The target is the uncharacterized protein YbdD from Escherichia coli.

Target sequence: MFDSLAKAGKYLGQAAKLMIGMPDYDNYVEHMRVNHPDQTPMTYEEFFRERQDARYGGKGGARCC

Starting minibinder: SSDVVKLIAKGFLIIFDTMRKMIEKKAGGKKDAIRRADNAVDDYENAADDIIDDLDDKGGGVSDDDIDNAINRIIAASMNAMNKLMNIWPSLLN

Predicted complex (target, then binder):
Amino acid sequence: MFDSLAKAGKYLGQAAKLMIGMPDYDNYVEHMRVNHPDQTPMTYEEFFRERQDARYGGKGGARCC
Amino acid sequence: SSDVVKLIAKGFLIIFDTMRKMIEKKAGGKKDAIRRADNAVDDYENAADDIIDDLDDKGGGVSDDDIDNAINRIIAASMNAMNKLMNIWPSLLN
């Protein structure tokens, strides 16, 4: 029981973060289109994973642009 | 108890319904994106309702294993909805 509750909490948090990140991705793609038109933007899945992994990635805080 | 399953399911539904509304606002006249978002949320809601109905049908015999199974089923349905909604939002940028 506690294992599945913790798992549910994790996925609830991920869903909430996905919802909150929707406008941030919009801004990211616009920035890439304007400033880096020769580059393909990350997909939203890649963008979302990159933001989640920043706290464990060992590079410190990620700064997109 | 079955109340915790219902609370989890409602939490996901609120998030997905909010995402659906965000998609509707941005979509303008893109009826296909709106329909895909509606279907994704409706599919989740129906799956969650079925899970809760199955649990309620057990009555007073609901075990910890039954609750665990229901929560995992809710998570699976929510992952499906998250994937669908995540794919719709980028399509509105172009």

Every structure and binding outcome here comes from computation rather than measurement.

Let's begin with P90T, in the binder's third helix, where Pro90 rests against the target's Tyr25. This mutant is predicted to gain affinity, and it becomes the current lead. Threonine keeps the Tyr25 contact, while the binder's Met86 shifts from target Leu18 to target Met22. Proline lacks a backbone NH for helical hydrogen bonding, so threonine may let this end of the helix settle better without adding much bulk.

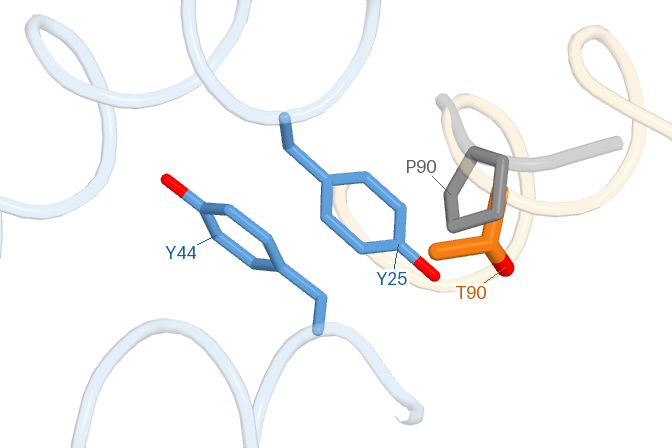
P90T beside target Tyr25 and Tyr44, with the old side chain gray, the new one orange and target residues blue. Throughout, dashed lines are the polar contacts of just the one model drawn; the description keeps to bonds found in a majority of the models.

Next is D64K+I67V+M82T+T90I. Asp64 grazes target Phe2, Ile67 has no steady partner, Met82 lies against target Ala15 and Leu18, and Thr90 meets Tyr25. Predicted binding after these mutations is about the same, so the lead stays. Lys64 reaches target Met1, Ile90 switches to Tyr44, and the shorter Thr82 almost loses touch with the target. Gains and losses may be cancelling.

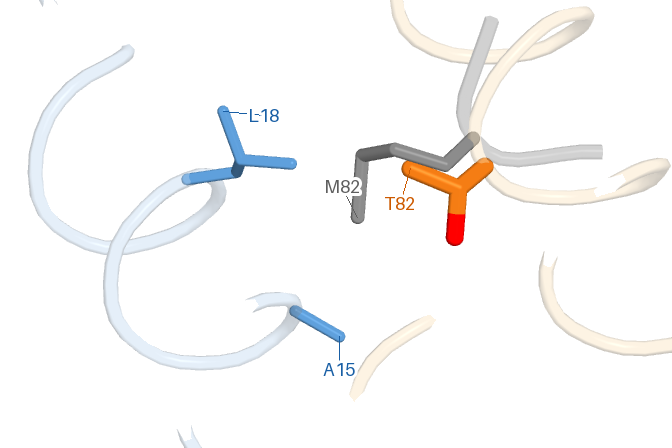
M82T beside target Ala15 and Leu18.

V62I changes a binder loop residue with no lasting target contact. When it comes to this mutant, computed binding stays where it was, and we keep valine. Isoleucine doesn't engage the target either, which probably explains why its extra carbon matters so little.

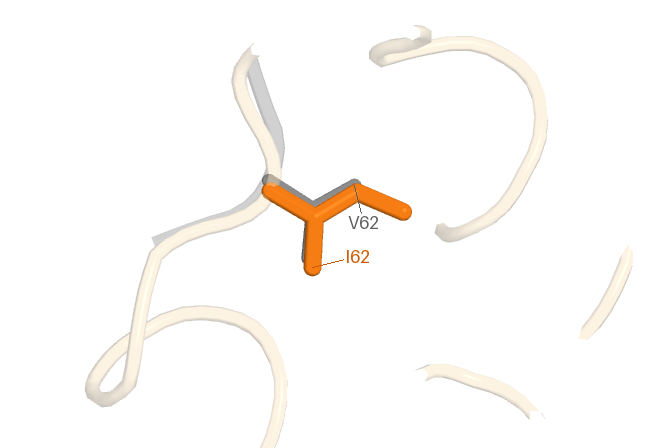
V62I, with no target residue near enough to draw.

Now consider I75D, in the third helix, where Ile75 lies against target Lys7, Ala8 and Tyr11. With this mutation, the modelled binder grips slightly worse, so isoleucine stays. Asp75 still touches Ala8 and Tyr11 and adds a backbone hydrogen bond to target Arg55, but it loses Lys7 instead of forming a salt bridge. A charge is probably a little costly on this largely nonpolar patch.

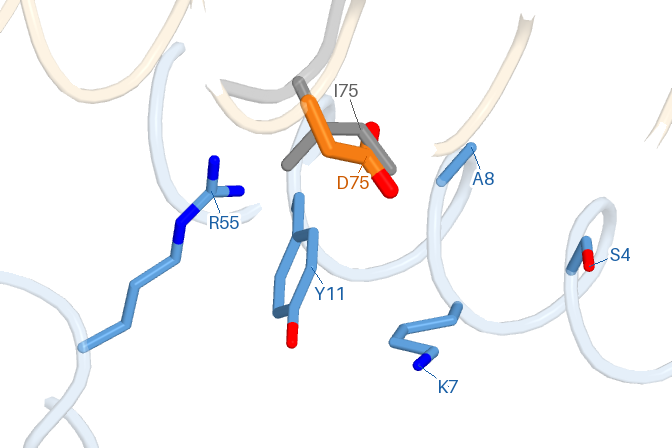
I75D among target Ser4, Lys7, Ala8, Tyr11 and Arg55.

D64I replaces the aspartate that skims target Phe2 from the start of the third helix. Predicted binding strength seems level with the current lead, which we keep. Ile64 only brushes target Met1, suggesting that it buries too little surface here to help.

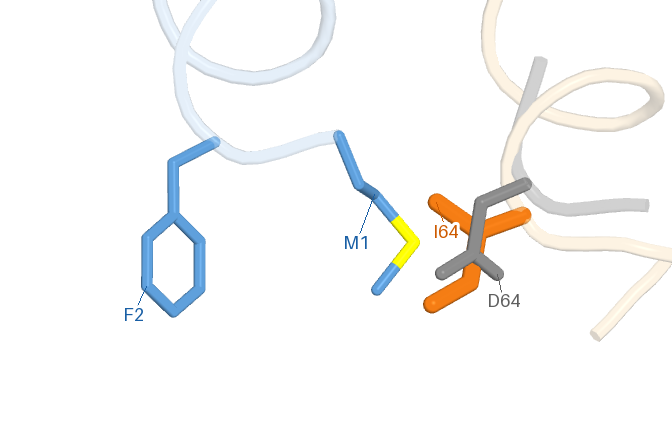
D64I near target Met1 and Phe2.

T90Y puts an aromatic ring where Thr90 meets target Tyr25. This mutant is expected to lose affinity, and it is set aside. Tyr90 touches target Thr43 and Tyr44 as well as Tyr25, so more contact need not mean a better fit. The ring may be too bulky to sit comfortably there.

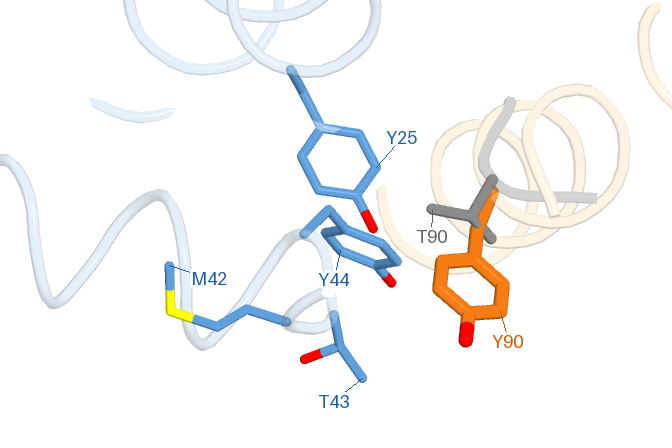
T90Y among target Tyr25, Met42, Thr43 and Tyr44.

M82I changes the third-helix methionine lying over target Ala15 and Leu18. Computed binding after this mutation is about the same, and the lead stands. Ile82 keeps Ala15 and gives up Leu18, so methionine's full reach appears dispensable.

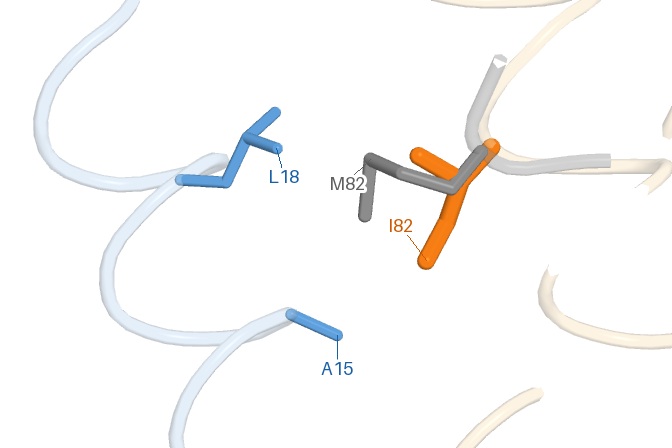
M82I next to target Ala15 and Leu18.

Take R20K+R36K+V62A+T90P. The binder's Arg20, Arg36 and Val62, in the first helix, second helix and a loop, have no regular target partners, while Thr90 touches Tyr25. Here predicted binding gets worse, and none of these is kept. Pro90 touches target Tyr25 and Tyr44, but binder Met86 leaves target Met22 and Tyr44 for Leu18. That reverses the shift we saw with P90T and makes proline the likely cause, although this mutant doesn't isolate it.

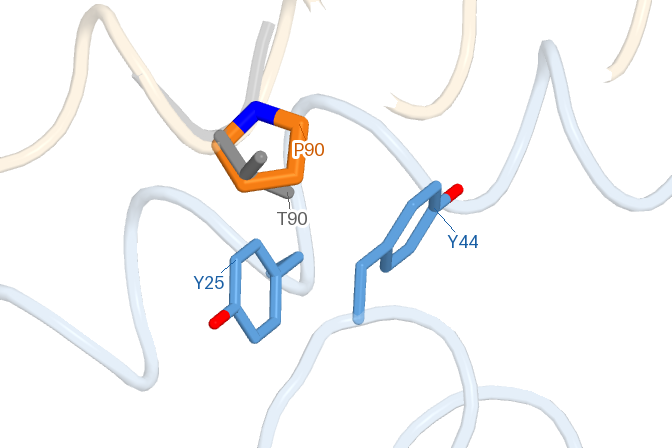
T90P beside target Tyr25 and Tyr44.

In E24K+N80I+M82E+I88T, only Met82 starts with steady target contacts, at Ala15 and Leu18. With these mutations, the binder is predicted to grip slightly better, and all four enter the current lead. Glu82 leans on Leu18, presumably through the nonpolar stem of its side chain, and binder Asp68 picks up target Met1, including a hydrogen bond to its backbone. Lys24, Ile80 and Thr88 remain off the interface. The contacts don't clearly explain the gain, and we can't credit any single mutation.

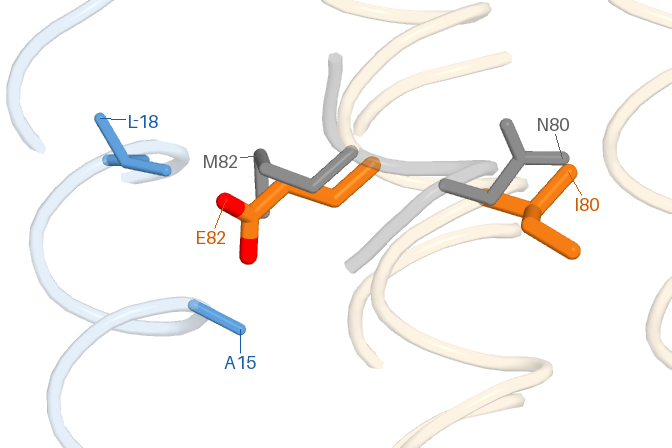
M82E and N80I, with target Ala15 and Leu18.

Now for T18F+M22W+D64V+I71L. On the first helix, Thr18 touches target Met19, and binder Met22 touches the target's own Met22 and Pro23. On the third, Asp64 grazes target Met1, and Ile71 meets Ser4 and Leu5. Modelled binding strength seems level with the current lead, so nothing carries forward. Phe18 adds target Pro23, Trp22 hydrogen bonds to Asp26, Val64 meets Phe2, and Leu71 keeps the old partners. Binder Asp68 loses Met1, however, and Met86 loses target Met22, perhaps offsetting those additions.

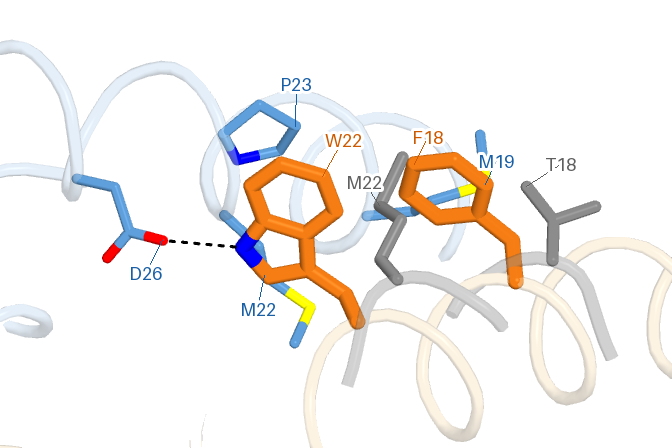
M22W and T18F beside target Met19, Met22, Pro23 and Asp26.

L93M takes us to the end of the third helix, where Leu93 covers target Tyr25, Asp26 and Val29. This mutant is predicted to roughly keep the lead's affinity, and leucine stays. Met93 holds Tyr25 and Asp26 but drops Val29, suggesting that either sizeable hydrophobic side chain can serve.

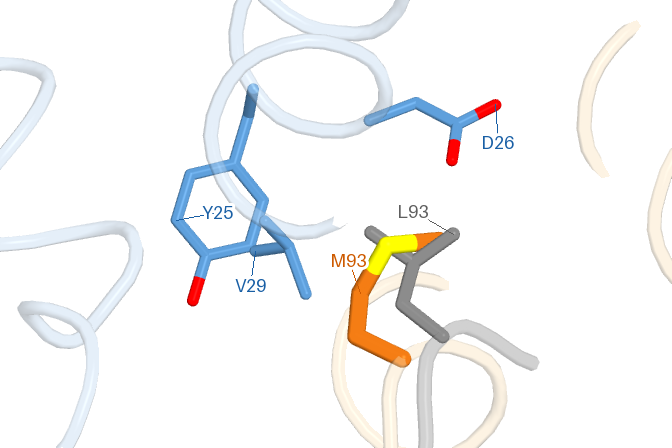
L93M beside target Tyr25, Asp26 and Val29.

Consider M22I+D68M+M86P+N94Q. Binder Met22 touches target Met22 and Pro23, Asp68 hydrogen bonds to target Ser4 and the Met1 backbone, Met86 sits against target Met22 and Tyr44, and the terminal Asn94 brushes target Arg33. Predicted binding after these mutations is far weaker, and the lead is unchanged. No reliable bound arrangement emerges, so we can't read new contacts. Pro86 may distort the third helix, and Met68 cannot reproduce aspartate's hydrogen bonds, but neither effect is isolated.

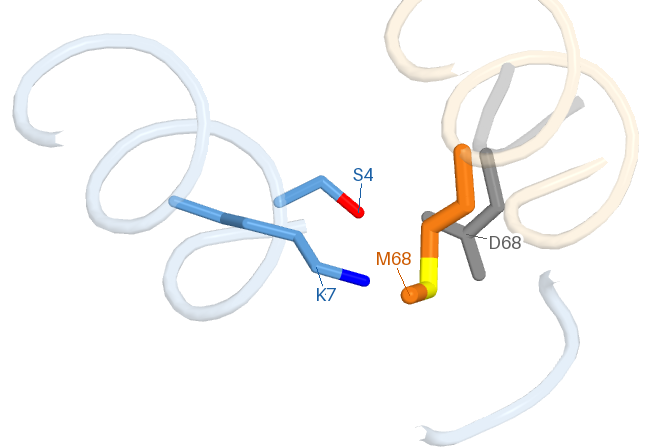
D68M near target Ser4 and Lys7, with the old binder laid onto the new pose.

V62I comes up again on the current lead, where the loop valine still lacks a target partner. Computed binding stays about where it was, and valine remains. Ile62 again makes no steady contact, and the nearby reshuffling around target Met1 and Phe2 appears to matter little.

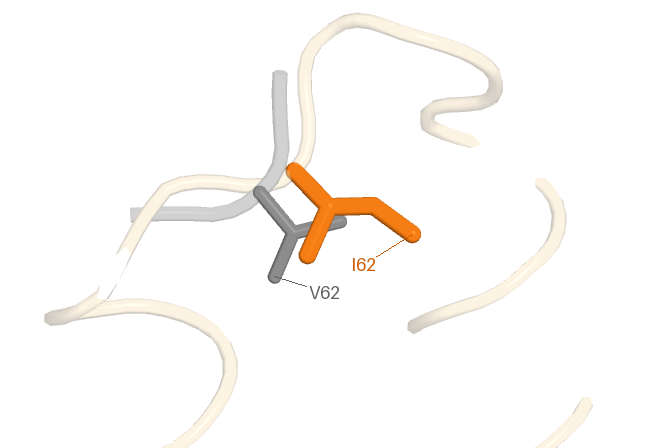
V62I, with no target residue within drawing distance.

M86I changes the third-helix methionine that rests on target Met22 and Tyr44. With this mutation, the modelled binder grips better, and it becomes the current lead. Ile86 keeps both partners, while binder Thr90 adds Tyr44 and binder Met22 lets go of target Pro23. The contacts alone don't settle the reason, but a compact, branched side chain may fill this site with less flexibility to lose on binding.

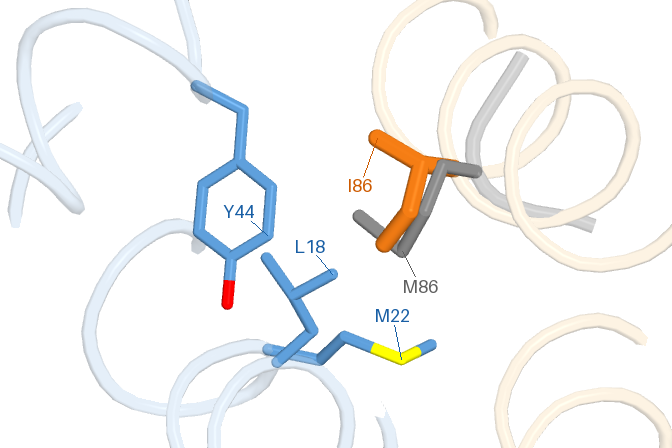
M86I among target Leu18, Met22 and Tyr44.

Next is N72D+I86F+W89L+L93S, all in the third helix. Asn72 skims target Ser4 and Lys7, and Ile86 meets target Met22 and Tyr44. Trp89 touches target Met22 and Asp26 and hydrogen bonds to that methionine's backbone. Leu93 covers target Tyr25 and Asp26, with a backbone hydrogen bond to Arg33. Predicted binding strength seems far lower than for the current lead, which we keep. Asp72 gains a salt bridge with Lys7, but Phe86 leaves Met22, Leu89 loses the hydrogen bond, Ser93 retains only Tyr25, and binder Thr90 loses both target tyrosines. Disruption of this cluster probably outweighs the salt bridge, though we can't separate the mutations.

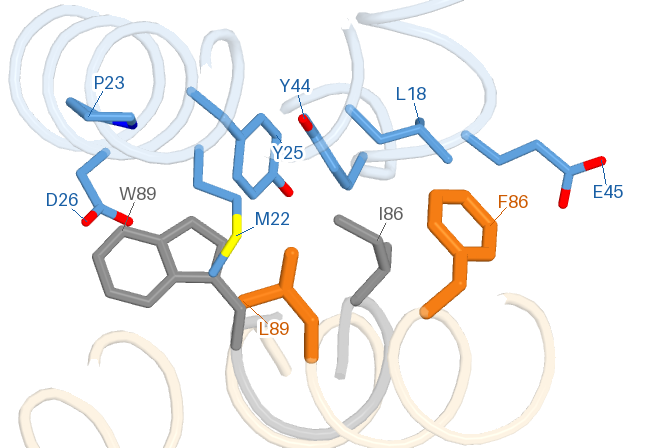
I86F and W89L among target Leu18, Met22, Pro23, Tyr25, Asp26, Tyr44 and Glu45.

I67F enlarges a third-helix residue that now touches target Met1. This mutant is expected to keep about the same affinity, so the lead stands. Phe67 touches the same methionine, and its ring apparently finds little more to bury at the target's terminus.

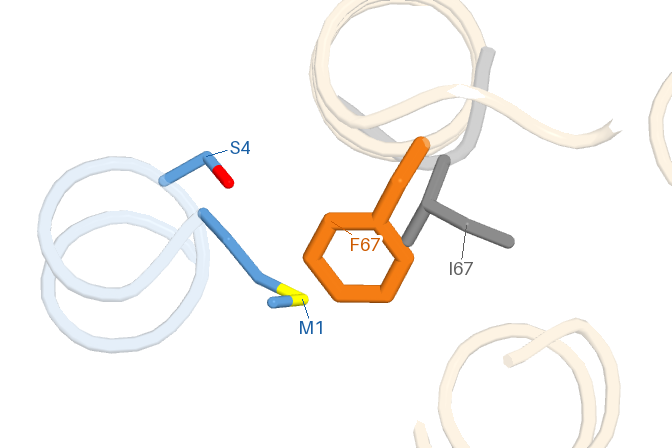
I67F near target Met1 and Ser4.

The best design therefore carries E24K+N80I+M82E+M86I+I88T+P90T. It is predicted to bind far better than the starting design, with moderate confidence in the modelled interface.

Final sequence: SSDVVKLIAKGFLIIFDTMRKMIKKKAGGKKDAIRRADNAVDDYENAADDIIDDLDDKGGGVSDDDIDNAINRIIAASMIAENKLINTWTSLLN

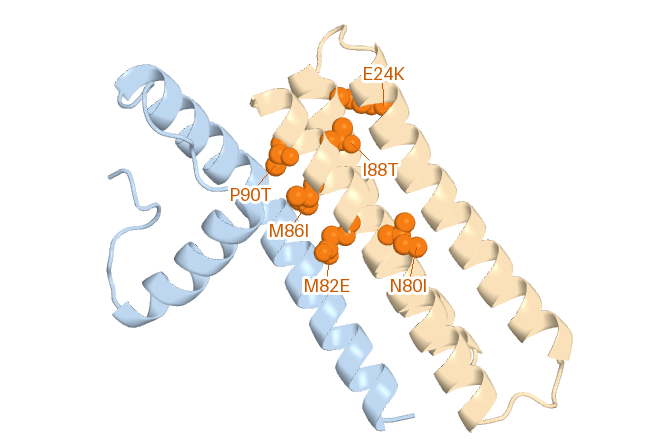
The whole final complex, with the target pale blue, the binder pale orange and side chains that differ from the start as orange spheres.

So what does YbdD want? The predictions favor a mostly hydrophobic face built from two helices. On the binder's first helix, Ile8, Phe12, Ile15, Thr18, Met19 and Met22 cover the target's nonpolar stripe from Ala8 to Met22, and Lys26 pairs with target Asp26, though most of these positions go untested. On the third, Asp68 offers a hydrogen bond to target Ser4, while Ile71, Ile75 and Met79 continue the nonpolar face.

The clearest preferences lie around target Met22, Tyr25 and Tyr44. There the predictions favor a branched, hydrophobic isoleucine at binder position 86 and a small threonine at 90, probably supported by tryptophan at 89 and leucine or methionine at 93. Positions 62, 64, 67 and 82 tolerate the substitutions tried. The predictions argue against proline in the third helix, a bulky ring at 90, changing the 86, 89 and 93 cluster wholesale and, more mildly, a negative charge at 75.